The binder covers a mixed surface on a MarR-family DNA-binding transcriptional regulator from Alphaproteobacteria. A proline-containing loop forms a nonpolar patch with nearby tryptophan and leucine side chains, and the helices beside it present basic residues in one stretch and acidic residues in another.

Target sequence: MDRQPDDTTIAAWIGLSRAQRVATASIEAQLKAAGFPPLAWYDALWELERAGGEGLRPFELERVLLFEQYNLSRLIDRLEKAGLVVRRACPNDKRGQVLAITPEGLTLRRDMWGVYGPAIEAAVGAKLDAGEAKALAGLLAKLAITSA

Starting design, a 94-residue minibinder: GEERRRRLEALERRFIKRMRRLKDRLEKRFGGEPFRAIIFRHKYDFNEALDREVDRGAAEGKSVEEVEKIFRKIYRKTRRDLIKELEEQRRREQ

Co-folded model of the target and the binder:
């Protein structure tokens, strides 16, 4: 009784999955070759930079990350050890802590973009014309809508 | 056990601070985009190497003293290699 996907729907699912894996692997390789940490670090630093001086609580950071983190607390610990993130007392919750990016973290995020941006271009922009990229972004946005 | 792991992590933090101080000195001496990237890469690799040695030391039951000797060797090698690469980069830019 349940509907079955047609060949086109299956092809889209497979294509989406393969494209994401290939693009991510290529981008991670370029970051590594340049001596940078992985995308997970960029993701966290970008979101903390966007949050500004108020920072983010760990659960808020987890909700906004582009890449799913198996062990977020270990990622945060590594960022703190590297001097890129600090923990501060939460203004509205004595028991909570807020994560904030440091000046060194801001510098690293911007430096990583110098490799990451061109890597996105190589993985996506160089393979699609402007019209195709716009159409793809629109289609992917439809697929990214959750339970709403 | 748990006390040894805690002591190994405290030792790690001391060496991370030592490497941070080295980074600060070298950034003053070399300054600029290509040098900052070189310094960051060596510091990142150093921190990762220490993390691995804490995990290994805890798993193998190494004493804090044994792990400290390993950290000192890693620090000296990192400092030597980092300064060498910075000086090589400076020559390329002259």
């Amino acid at each position: 009784m349940d509907r079955q996907p047609d060949d086109t729907t299956i092809a889209a699912w497979i294509g989406l999955s393969r494209a994401q894996r290939v693009a991510t692997a290529s981008i991670e390789a370029q970051l590594k070759a340049a001596g940078f940490p992985p995308l997970a670090w960029y993701d966290a630093l970008w979101e903390l930079e966007r949050a500004g001086g108020e920072g983010l609580r760990p659960f808020e950071l987890e909700r906004v990350l582009l890449f799913e983190q198996y062990n977020l607390s270990r990622l945060i610990d590594r960022l703190e050890k590297a001097g890129l993130v600090v923990r501060r007392a939460c203004p509205n919750d004595k028991r909570g802590q807020v994560l904030a990016i440091t000046p060194e973290g801001l510098t690293l995020r911007r430096d990583m973009w110098g490799v990451y941006g061109p890597a996105i271009e190589a993985a996506v922009g160089a393979k699609l014309d402007a019209g195709e990229a716009k159409a793809l972004a629109g289609l992917l946005a439809k697929l990214a809508i959750t339970s709403a | 056990g748990e006390e040894r792991r805690r002591r190994l992590e405290a030792l790690e933090r001391r060496f991370i601070k030592r490497m941070r101080r080295l980074k600060d000195r070298l950034e003053k001496r070399f300054g600029g985009e290509p040098f900052r990237a070189i310094i960051f890469r060596h510091k990142y690799d150093f921190n990762e190497a220490l993390d691995r040695e804490v995990d290994r030391g805890a798993a193998e039951g190494k004493s804090v003293e044994e792990v400290e000797k390993i950290f000192r060797k890693i620090y000296r090698k990192t400092r030597r290699d980092l300064i060498k690469e910075l000086e090589e980069q400076r020559r390329r830019e002259q």

At the start, the binder's second helix lays Phe40 and Tyr44 against the patch around target Pro37, while its first helix reaches target Lys81 and Glu104. All structures and effects described here come from computation, not from experiment.

Binding to the target under Ala37Ile is predicted to improve greatly. The alanine, on the binder's second helix, has no lasting contact, whereas isoleucine just grazes target Ala34 and Asp111. The larger side chain may fill space at the edge of the patch, though such light contacts hardly explain so large a gain. Ile37 is carried forward.

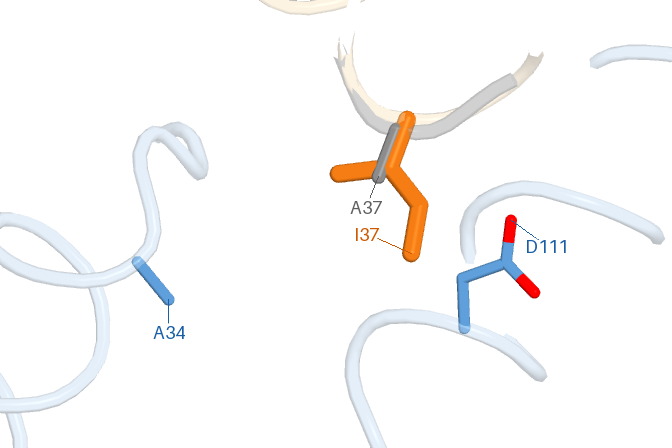
Ala37Ile, with the old side chain in gray, the new one in orange, and target Ala34 and Asp111 in blue. The close-ups each come from a single predicted structure, whose polar contacts are dashed; some don't hold up in repeat predictions, and the text doesn't count them.

Given Ile16Val with Tyr44Phe, we would expect much weaker binding, and neither is kept. On the first helix, valine still rests against target Lys81, and on the second, phenylalanine still meets target Pro37 and Trp41. These unchanged partners leave the loss unexplained: the missing carbon, the missing hydroxyl or both could matter.

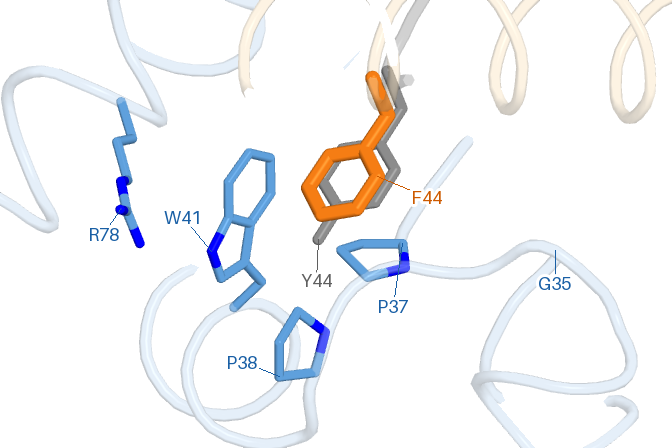
Tyr44Phe among target Gly35, Pro37, Pro38, Trp41 and Arg78.

In the Asp51Glu mutant, modelled recognition of the target is better. This second-helix position trades its salt bridge with target Lys81 for bridges to target Arg74 and Arg78, while binder Glu48 loses its own link to Arg78. The extra methylene probably brings the carboxylate within easier reach of the arginines. This becomes the best design so far.

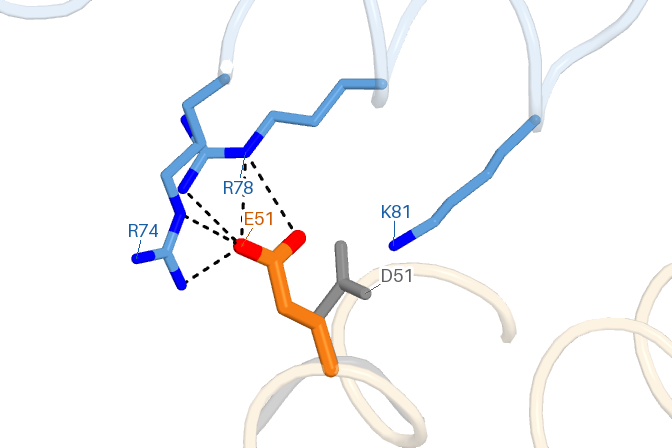
Asp51Glu with target Arg74, Arg78 and Lys81.

With Lys43Ile and Asp55Glu, both on the second helix, predicted affinity sinks far below that of the best design so far. Lys43 hydrogen-bonds to the backbone of target Ala82 and pairs with target Glu104, while Asp55 pairs with target Arg74. Neither replacement holds a contact. Losing these polar links plausibly outweighs the return of binder Glu48's bridge to target Arg78, but the cost cannot be divided between the substitutions. Both are dropped.

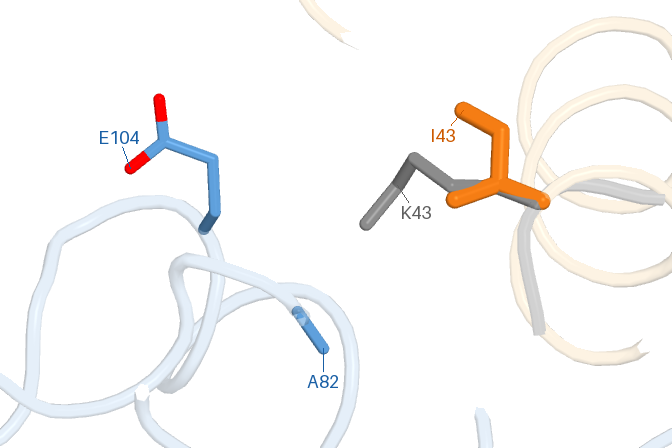
Lys43Ile beside target Ala82 and Glu104.

As a result of Arg20Met and Lys43Arg, computed affinity is gained. Arg20, on the first helix, only brushes target Lys81, and methionine has no settled partner. Arg43 preserves the lysine's links to target Ala82 and Glu104, and binder Phe40 now also reaches target Leu84. Snugger seating may be the reason, though neither substitution can be credited alone. Both are kept.

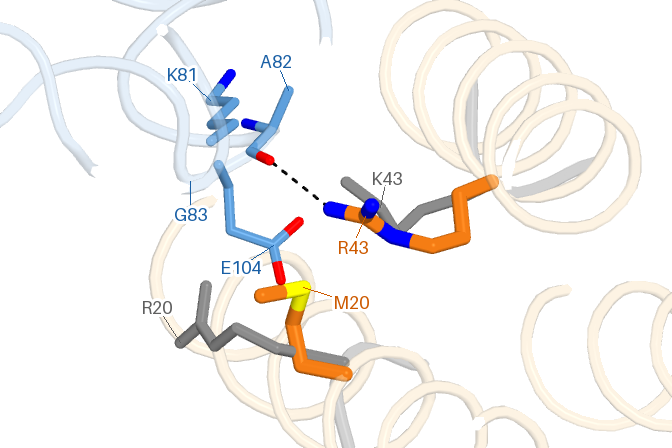
Lys43Arg and Arg20Met with target Lys81, Ala82, Gly83 and Glu104.

Binding under Glu12Gly and Glu27Leu is predicted to be severely impaired, so this first-helix pair is left behind. Beforehand, Glu12 forms a salt bridge with target Lys81, and Glu27 lies near the like charge of target Glu104. The mutant cannot be placed reliably on the target, so its contacts are unknown. Glycine cannot make the bridge and might loosen the helix, but the leucine may contribute too.

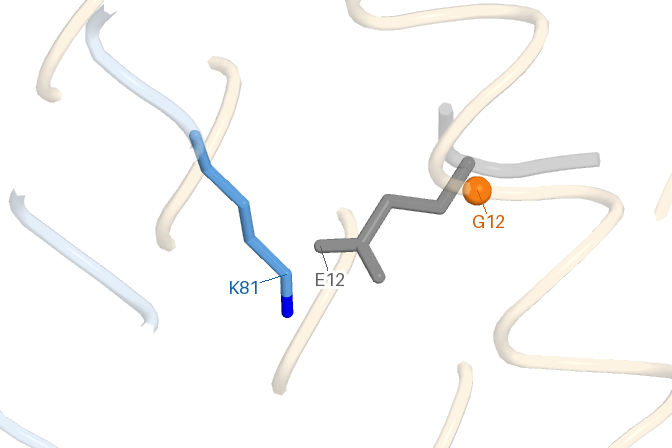
Glu12Gly shown with target Lys81.

Given Lys23Phe, the expectation is sharply diminished binding. The first-helix lysine pairs with target Glu104, whereas phenylalanine finds no stable contact, and binder Glu27 no longer lies near that glutamate. Beyond the lost bridge, a bulky nonpolar ring may simply suit this polar edge poorly. Lys23 stays.

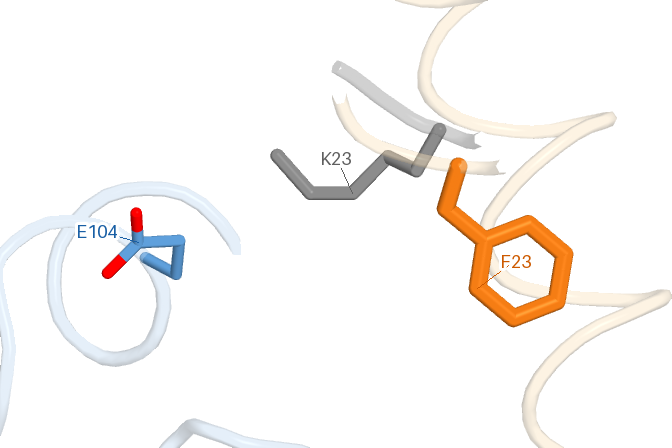
Lys23Phe shown with target Glu104.

In the mutant combining Arg13His and Phe40Tyr, predicted recognition is far poorer. Histidine gives up the first-helix arginine's salt bridge to target Glu80. Phe40 nestles among target Pro37, Trp41, Leu84 and Leu108; tyrosine retains only Leu108 of these, instead touching target Phe36 and hydrogen-bonding to target Asp111. The hydroxyl may draw the ring out of its nonpolar seat, although either substitution could be responsible for the drop. Neither is retained.

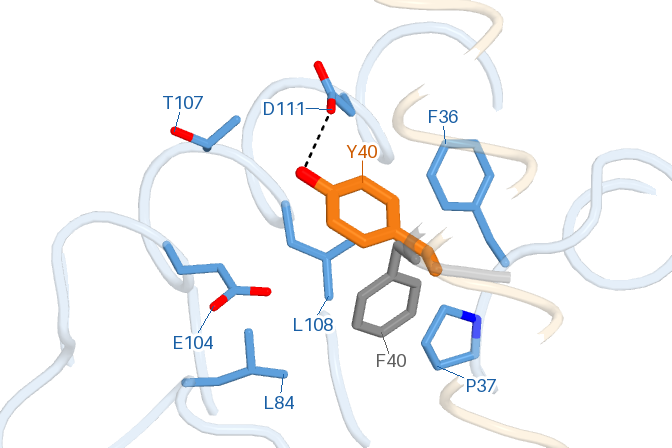
Phe40Tyr amid target residues including Phe36, Pro37, Leu84, Leu108 and Asp111.

The Glu27His mutant's computed affinity stays about level with the best design so far. Histidine removes the like-charge approach to target Glu104 but makes no persistent contact itself, which suggests that the repulsion costs little. The design keeps Glu27.

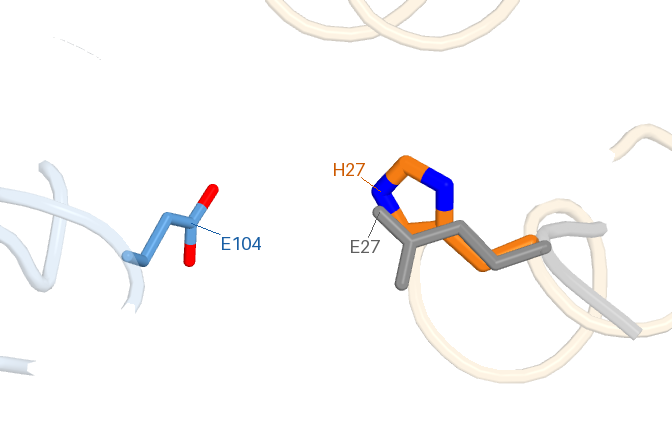
Glu27His shown with target Glu104.

With Arg36His, on the second helix, predicted affinity is essentially neither gained nor lost. Both side chains lean on target Thr107, and a hydrogen bond replaces the salt bridge to target Asp111. A polar partner apparently serves here without a full charge. Arg36 remains.

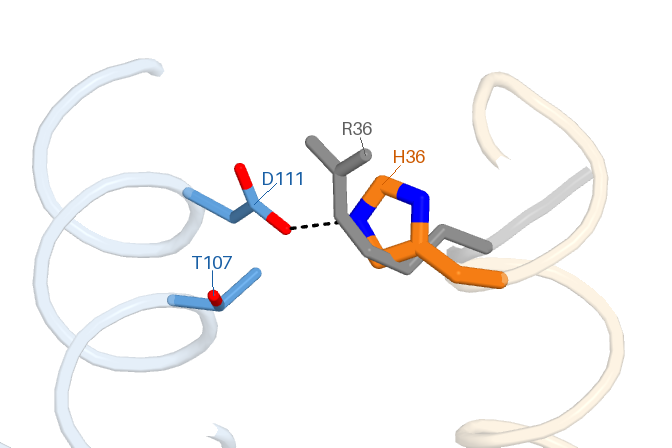
Arg36His beside target Thr107 and Asp111.

Binding under Lys23Arg with Phe40Lys is predicted to suffer badly, and the pair is discarded. Arg23 maintains the bridge to target Glu104, but Lys40 abandons the ring's nonpolar contacts to pair with target Asp111. The neighbours rearrange: binder Arg36 and Ile37 lose their packing against target Thr107 and Phe36, binder Tyr44 picks up target Ala82 and Leu108, and binder Arg5 approaches the like charge of target Arg74. Losing the ring is the likelier cause, though it is not tested alone.

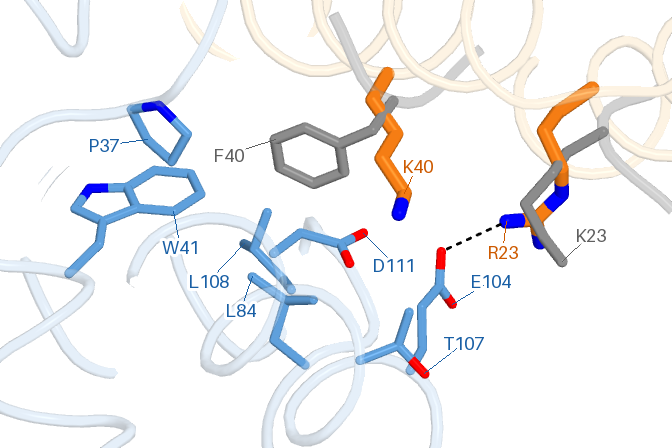
Phe40Lys and Lys23Arg with target residues including Pro37, Trp41, Leu84, Glu104, Leu108 and Asp111.

Given Arg4Leu, expected binding is practically unaltered. The position lies near the beginning of the first helix, where neither side chain steadily engages the target. The substitution is not taken up.

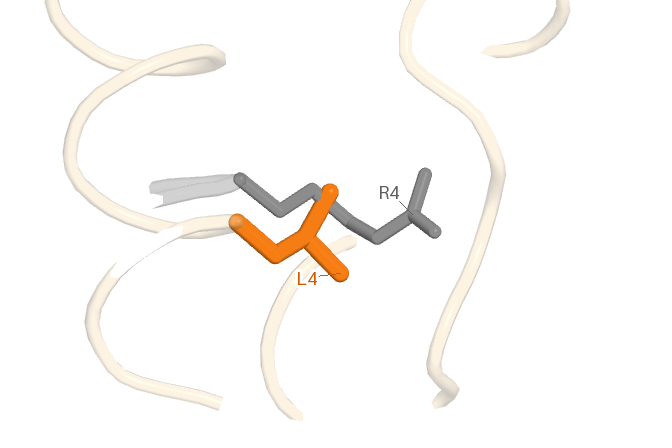
Arg4Leu, with no target residue near enough to be drawn.

In the mutant carrying Glu33Lys and Glu48Met, modelled recognition is better. On the second helix, Glu33 puts a negative charge near target Asp111, whereas lysine lies against that residue, though without a salt bridge. Glu48 has no regular partner at this stage, and methionine settles against target Arg78. Relieved repulsion, added packing or both could explain the gain, which comes even as binder Lys23 loses its bridge to target Glu104. Both substitutions go forward.

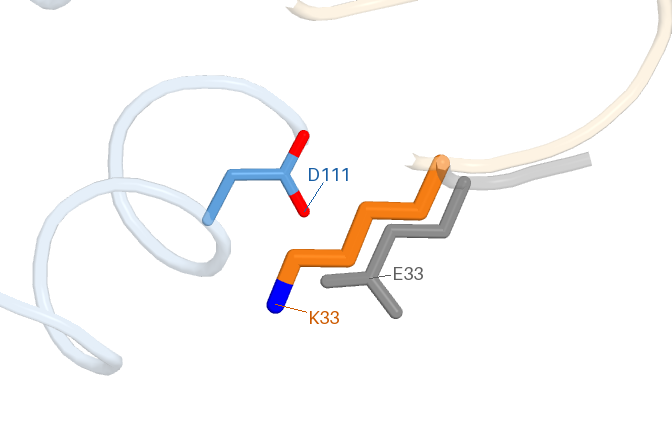
Glu33Lys shown with target Asp111.

The Glu12Gln mutant's predicted affinity roughly matches the best design so far. Glutamine still lies along target Lys81 and exchanges the salt bridge for a hydrogen bond, so reach and polarity seem to matter more here than charge. Glu12 is left in place.

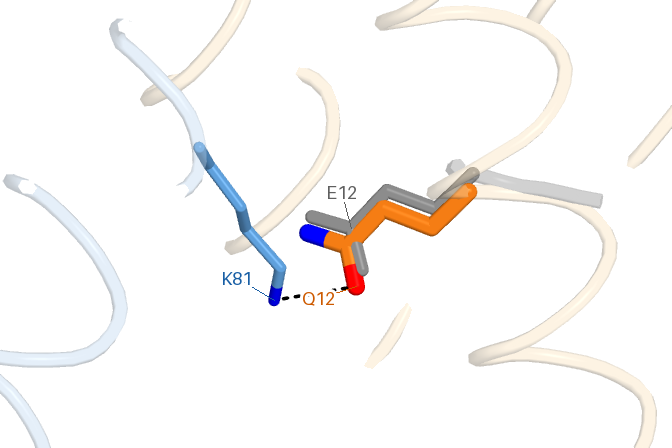
Glu12Gln beside target Lys81.

As a result of Arg52Glu, computed affinity hardly moves. Neither residue at this second-helix position has a consistent target contact, which probably explains why the charge can be reversed. Arg52 stays.

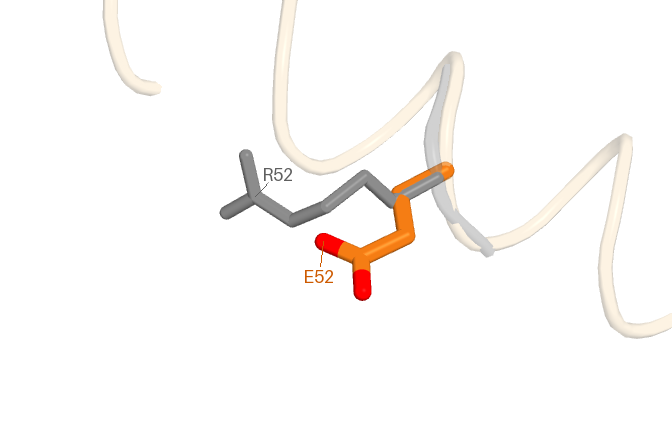
Arg52Glu, with no target residue within drawing distance.

Binding under Ile37Leu and Phe40Ile is predicted to be greatly impaired. Leu37 keeps the contact with target Phe36 and adds target Asp111, and binder Lys23 regains its bridge to target Glu104. Ile40, however, holds only target Pro37 and Leu108, losing Trp41 and Leu84. A shorter, branched side chain probably cannot span the patch as the ring does, though a cost from Leu37 is not excluded. Neither is adopted.

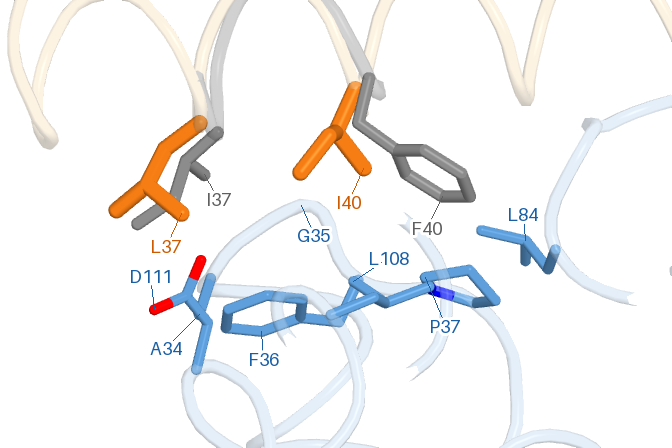
Phe40Ile and Ile37Leu with target residues including Phe36, Pro37, Leu84, Leu108 and Asp111.

The best design overall therefore carries Arg20Met, Glu33Lys, Ala37Ile, Lys43Arg, Glu48Met and Asp51Glu. It is predicted to bind far better than the starting design, with a confidently modelled interface.

Its sequence: GEERRRRLEALERRFIKRMMRLKDRLEKRFGGKPFRIIIFRHRYDFNMALEREVDRGAAEGKSVEEVEKIFRKIYRKTRRDLIKELEEQRRREQ

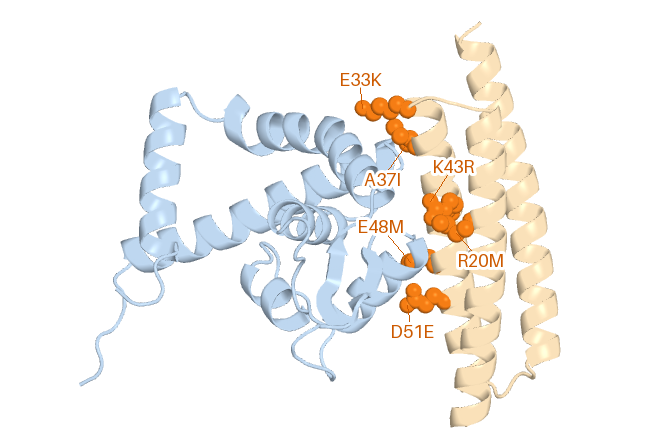
The whole final complex, with the target in pale blue, the binder in pale orange and the side chains that differ from the start as orange spheres.

For this target, the predictions favor a helix with a nonpolar centre and well-matched polar edges. At the centre, binder Phe40 spans target Pro37, Trp41, Leu84 and Leu108, and binder Tyr44 covers target Pro37, Pro38 and Trp41. Every mutant that alters either ring fares much worse, though always alongside another substitution. Isoleucine at binder position 37, which ends up against target Phe36, is much preferred to alanine.

Toward the target's basic stretch, the favored binder residues are a long acidic side chain at 51 for Arg74 and Arg78, and glutamate or glutamine at 12 for Lys81. Binder Ile16, Met48 and Asp55 also sit here, supported only by paired substitutions. Toward the acidic stretch, the binder does well with arginine or histidine at 36 and, again from pairs, lysine at 33 and a basic residue at 43 that can hydrogen-bond to the backbone of target Ala82.

The predictions argue against phenylalanine at binder position 23 and, less certainly, against glycine at 12, isoleucine at 43, or trading the packing of Phe40 for a polar contact. They offer little reward for changing binder positions such as 4 and 52, which do not engage the target.